# SpoIIIAH-like protein and a nanobody: how substitutions play out across the interface

The target is a SpoIIIAH-like family protein from *Calditerricola satsumensis*, and the binder is a nanobody.

Target: MREEMRARQHEELLDVLASAEASAEAVAEAKKKLDALEDAASAEMQLEELIKAEGYADAVVMQQNGRVNVVVKAAELKPDQVLAIIHLVSNHLNISGRDVTVSFKP

Starting nanobody: QVQLQESGGGLVQAGGSLRLSCAASEHIDNIWSVGWFRQAPGKEREFVAAIGLADGDTYYADSVKGRFTISRDNAKRTQYLQMSSLKPEDTAVYYCAASRAYTLGDDDEFYDYWGQGTQVTVSS

All structures and outcomes here are computed: an interface score from a structure prediction model, not a bench assay, decides each label. Numbering is sequential along each chain, not an antibody scheme.

## The CDR2 edge: L83 and R98

Trial 1 is D55K/Y59Q, tested on the starting design, which is the first current lead. The pair is predicted to weaken binding. In the lead, binder D55 sits against target L83, and binder Y59 lies against target R98. With K55 and Q59 the model doesn't settle on a placement, so no new contacts can be read. Lysine is much bulkier than aspartate, which may crowd the spot beside L83. The lead stays as it was.

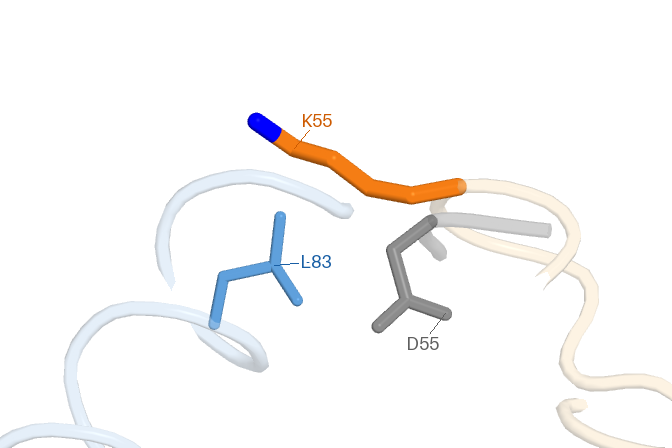
Close-up of D55K beside target L83, with the old side chain gray, the new one orange and the target blue, the variant being laid onto the earlier design's pose. In every panel, a dashed line is a polar contact in that particular model; the text follows the consensus of the predictions, so the two can differ.

Trial 2 is Y59L/Y102H. It seems that this pair, placed in the current lead, is unfavorable to predicted binding. Binder Y102, in CDR3, rests on target V82 and I86, and its backbone hydrogen-bonds with the backbone of target V102. Histidine is smaller and more polar than tyrosine, so it probably covers that greasy pair less well. Y59L changes the R98 contact too, and the two effects can't be separated. Neither substitution is kept.

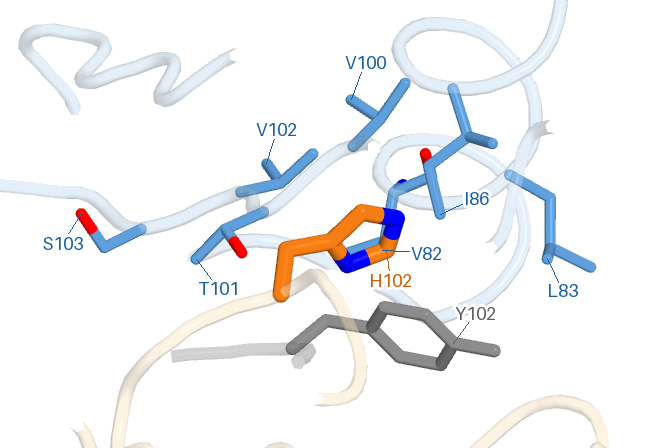
Close-up of Y102H near target V82, I86 and V102, with the variant laid onto the earlier design's pose.

## The helix face and R67

Trial 3 is W32Y/D55Y/F110W, one substitution in each CDR. Against the current lead, it is predicted to leave the binder a poorer binder. Binder W32 covers target L77, K78, P79 and V82, D55 meets L83, and F110 lies on target R67. The variant's own contacts are too uncertain to interpret. One possible factor is that tyrosine brings a polar hydroxyl to the mostly nonpolar surface under W32. The lead is unchanged.

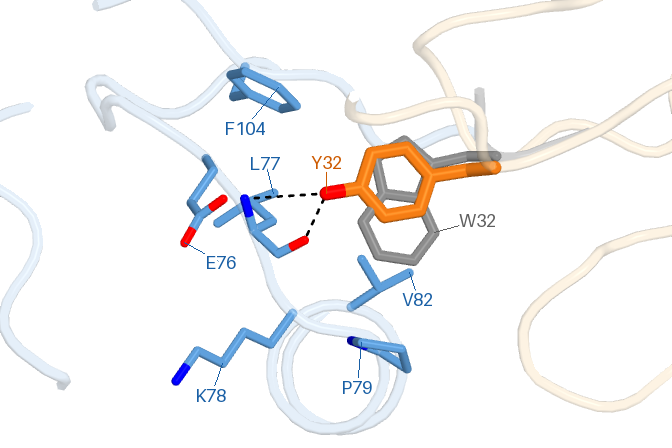
Close-up of W32Y with target L77, K78, P79, V82 and F104.

Trial 4 is Y102F/G105Y, both in CDR3. The pair is predicted to make binding weaker. Phenylalanine keeps the ring that lies on V82 and I86, so losing a hydroxyl isn't an obvious explanation. Binder G105 only grazes target R67, and a large tyrosine there may be hard to fit. With no reliable placement for either new residue, that remains a guess. Both are dropped.

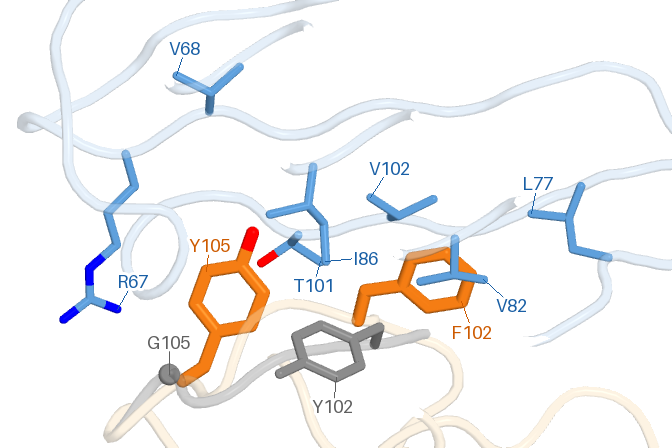
Close-up of Y102F/G105Y around target R67, V82, I86 and V102, with the variant laid onto the earlier design's pose.

## R98 and the neighboring strands

Trial 5 is Y59S/F110Y. Relative to the current lead, it is predicted to strengthen the association with the target. S59 makes only slight contact with target R98, where Y59 had lain against it. Nearby, binder D57 gains a salt bridge to R98, and the backbone of T58 gains a hydrogen bond to it. Y110 lightly touches target R67, N69 and T101. The smaller serine may leave room for the new R98 contacts, though the trial doesn't separate the two substitutions. Both carry forward, and this is the new lead.

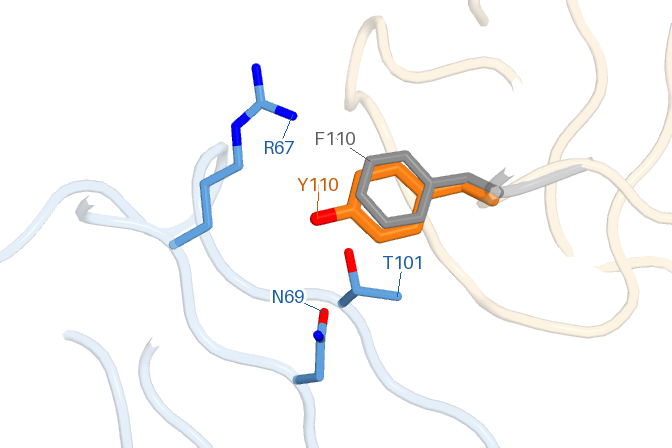
Close-up of F110Y with target R67, N69 and T101.

Trial 6 is A54L/Y102E/T103L. By prediction, it may render the binder far less potent at binding the target than the current lead. Binder A54 fits against target P79 and L83, Y102 covers V82 and I86, and T103 both packs on and hydrogen-bonds to target T101. Glutamate puts a negative charge against two nonpolar side chains, a likely problem, while leucine can't replace threonine's hydroxyl. How much each of the three contributes is unknown. The lead holds.

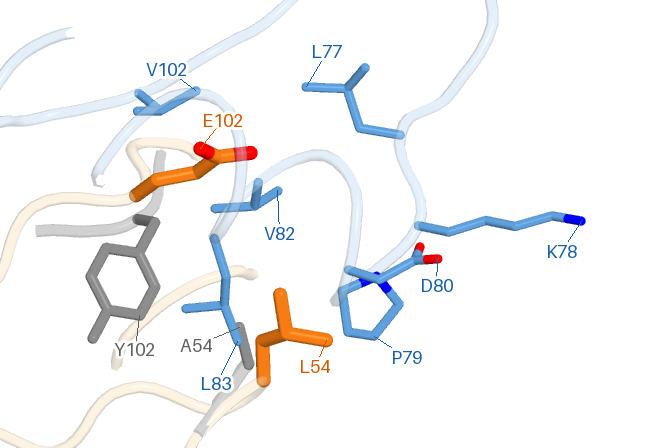
Close-up of Y102E and A54L near target P79, V82, L83 and V102, with the variant laid onto the earlier design's pose.

Trial 7 is D57P/Y102W. The pair is predicted to improve binding. W102 keeps V82, I86 and the backbone pairing with V102, and adds target V100. Y110 now packs on T101 as well. On the other side of the ledger, P57 loses the salt bridge to R98 and only skims it. Tryptophan's larger nonpolar surface is a reasonable explanation for the gain, but the proline came along with it. Both are kept in the new lead.

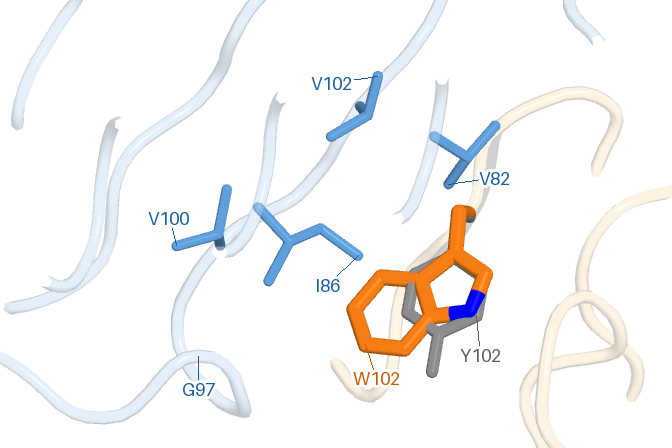
Close-up of Y102W with target V82, I86, V100 and V102.

## The V82–I86 patch and its surroundings

Trial 8 is V34A/S59Y/W102Y. It seems that this set, placed in the current lead, is strongly unfavorable to predicted binding. Y102 keeps V82, I86 and the backbone pairing but gives up V100. Y59 packs on R98 again. The whole pose shifts: L53 gains P79, while N30 loses F104 and W32 loses L77 and K78. V34 has no steady target contact before or after. The smaller ring at 102 may matter, but the shift prevents a clean assignment. All three are rejected.

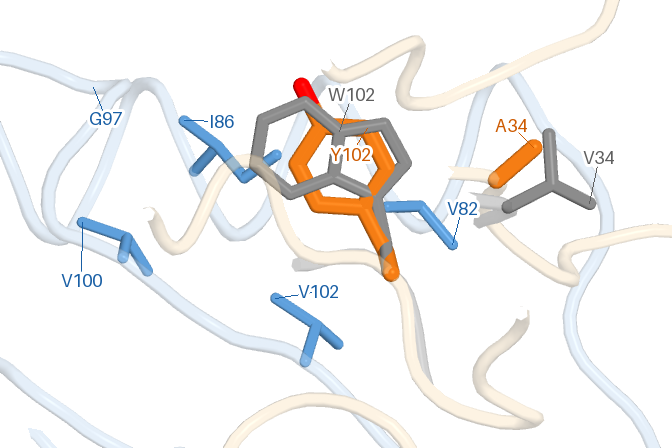
Close-up of W102Y and V34A near target V82, I86, V100 and V102.

Trial 9 is N30L/L104K. Against the current lead, it is predicted to leave the binder a far poorer binder. Binder N30, in CDR1, sits on target F104, and binder L104, in CDR3, lies against target R98. The model gives no trustworthy position for either replacement. Lysine beside R98 sets two positive charges near each other, so repulsion is a plausible cause. The contacts don't show what N30L does. The lead remains in place.

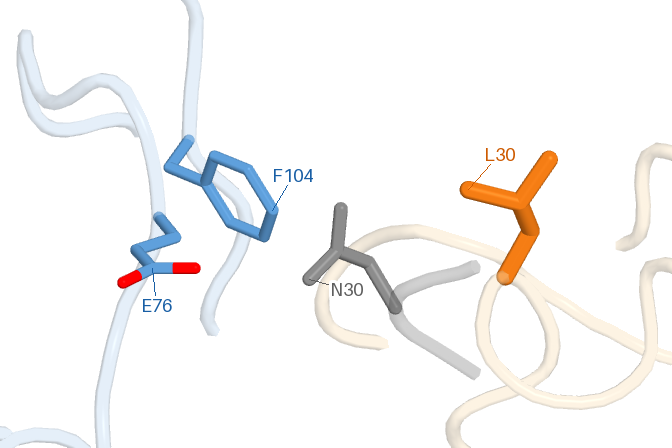
Close-up of N30L with target E76 and F104, the variant being laid onto the earlier design's pose.

Trial 10 is T58N/A101S/L104K. The set is predicted to make binding much weaker. Binder T58 hydrogen-bonds to R98 through its backbone, A101 packs on target S103, and L104 lies on R98. The like-charge concern at 104 applies here too. The contacts don't explain any part played by T58N or A101S, which are modest changes in size. Nothing is carried forward.

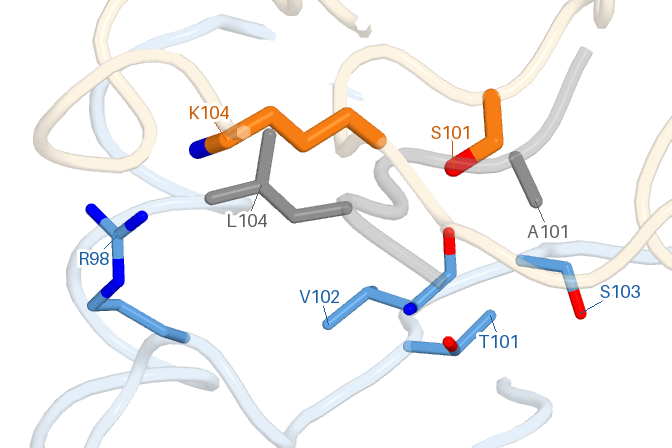
Close-up of A101S and L104K around target R98 and S103, with the variant laid onto the earlier design's pose.

## R98, R67 and the CDR1 contact

Trial 11 is P57R/G105S. Relative to the current lead, it is predicted to weaken the association with the target greatly. Both binder residues start with only marginal contact, P57 with R98 and G105 with R67. Arginine at 57 would bring a positive charge toward a positive target residue, which may be unfavorable. Serine's effect at 105 can't be isolated. The lead still stands.

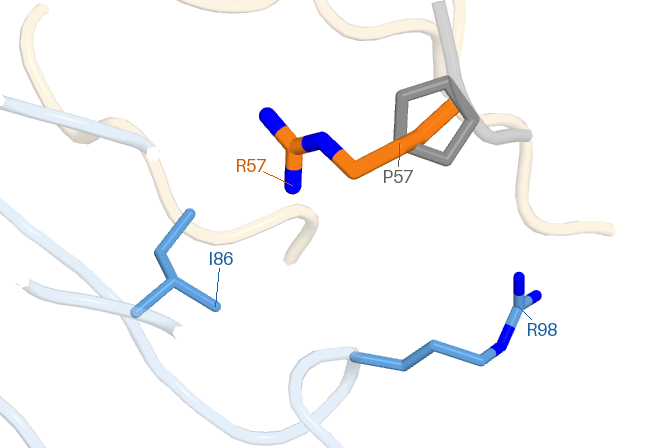
Close-up of P57R near target I86 and R98, with the variant laid onto the earlier design's pose.

Trial 12 is W32Y/L104V. By prediction, it may render the binder far less potent at binding the target than the current lead. W32 again covers L77, K78, P79 and V82, and L104 meets R98. Valine is shorter than leucine and may reach R98 less fully, while tyrosine is more polar than tryptophan. The variant's interface is too poorly defined to rank those two ideas. Both substitutions are set aside.

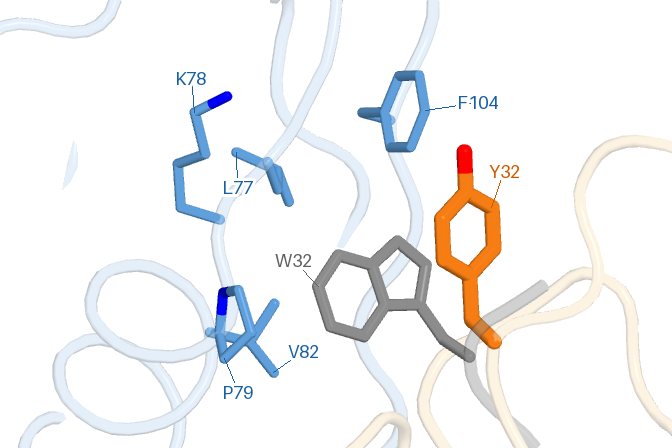
Close-up of W32Y with target L77, K78, P79, V82 and F104.

Trial 13 is W32L/G105D/D107S. The set is predicted to improve binding. L32 gives up L77, K78 and P79 but keeps V82 and adds F104, which binder R100 now packs on too. D105 packs on R67 and forms a salt bridge with it, where glycine had barely made contact. Residue 107 has no steady target contact in either form. Opposite charges at D105 and R67 offer the plainest explanation, though three changes arrived together. All three enter the new lead.

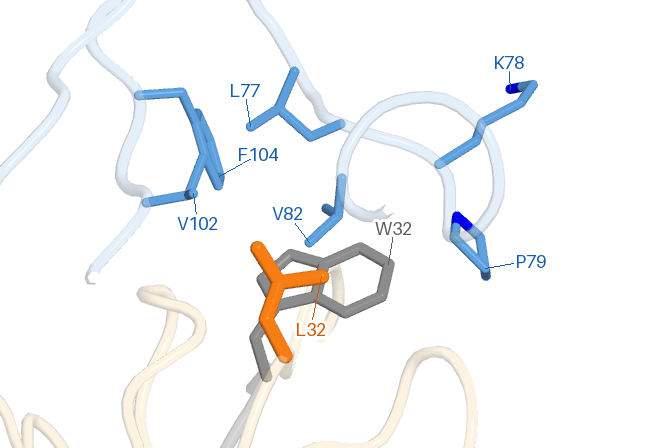
Close-up of W32L with target L77, K78, P79, V82 and F104.

## The strand edge, F104 and V82

Trial 14 is P57F/D105L/Y110F. It seems that this set, placed in the current lead, is strongly unfavorable to predicted binding. L105 still packs on R67 but has no charge to pair with it. F110 loses the hydrogen bond that Y110 makes to target N69, and its contact with T101 becomes slight. F57 touches R98 as lightly as P57 did. Lost polar partners are the likely theme, without a way to divide the blame. The lead is retained.

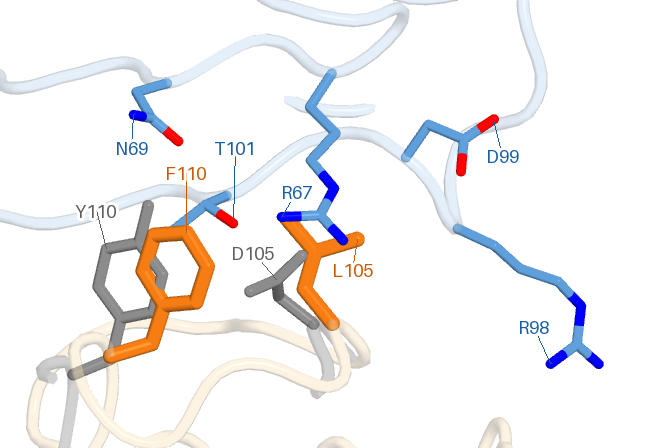
Close-up of D105L and Y110F near target R67, N69 and T101.

Trial 15 is N30T/R100Y/Y110E. Against the current lead, it is predicted to leave the binder a far poorer binder. Binder N30 packs on target E76 and F104, R100 packs on F104, and Y110 hydrogen-bonds to N69 while packing on T101. Glutamate removes the aromatic ring at 110, which may cost the T101 contact. The new arrangement is unresolved, so the shares of N30T and R100Y are unclear. None is adopted.

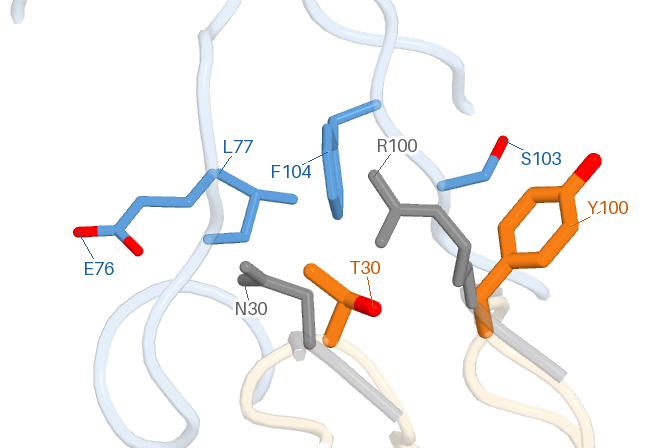
Close-up of N30T and R100Y with target E76 and F104.

Trial 16 is L32G/L104I. The pair is predicted to make binding much weaker. L32 covers V82 and F104, and glycine has no side chain to do that, a likely loss. L104 lies against R98, and isoleucine differs from leucine only in its branching, so its effect is harder to judge. Neither is taken up.

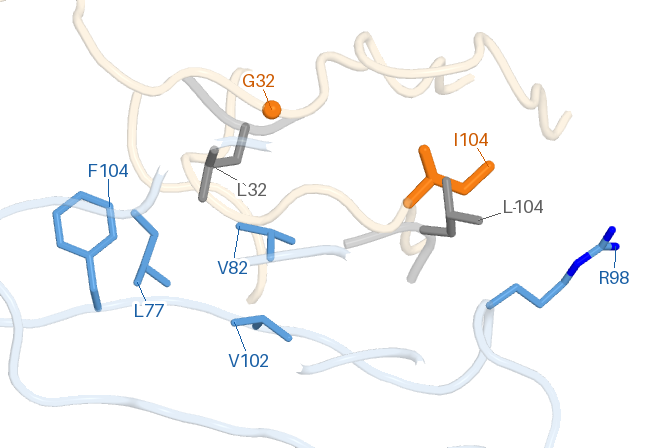
Close-up of L32G and L104I near target V82, R98 and F104, with old and new side chains shown.

The best design overall is therefore the one from trial 13. It carries W32L, D57P, Y59S, Y102W, G105D, D107S and F110Y, and is predicted to be far better than the start, with a moderately confident interface.

Final nanobody: QVQLQESGGGLVQAGGSLRLSCAASEHIDNILSVGWFRQAPGKEREFVAAIGLADGPTSYADSVKGRFTISRDNAKRTQYLQMSSLKPEDTAVYYCAASRAWTLDDSDEYYDYWGQGTQVTVSS

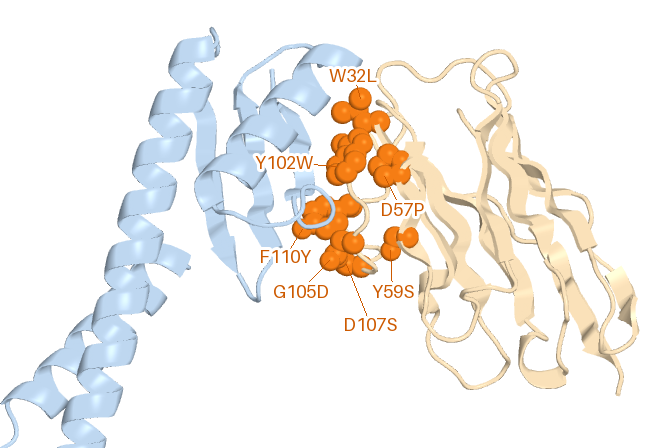
The whole final complex, with the target pale blue, the binder pale orange and the side chains that differ from the start as orange spheres.

## What this target wants from a binder

The predictions favor a broad nonpolar side chain at binder 102, over target V82, I86 and V100. Tryptophan appears in the lead, while histidine, phenylalanine, glutamate and a return to tyrosine all sit in losing sets. At binder 32, leucine is favored over V82 and F104; tyrosine and glycine fare worse in combination.

Toward target R67, aspartate at 105 is the favored choice, and tyrosine, serine and leucine there all belong to weaker sets. Tyrosine at 110 suits N69 and T101, whereas tryptophan, phenylalanine and glutamate come with losses. Keeping T103 for T101 also looks prudent, on the evidence of one mixed trial.

Near target R98, the predictions favor leucine at 104, serine at 59 and proline at 57. Added positive charge at 104 or 57 is best avoided, and even valine or isoleucine at 104 accompanies a large loss. N30, A54, D55, T58, R100 and A101 are safest left alone, though every substitution tried there came with others, so their individual importance remains uncertain.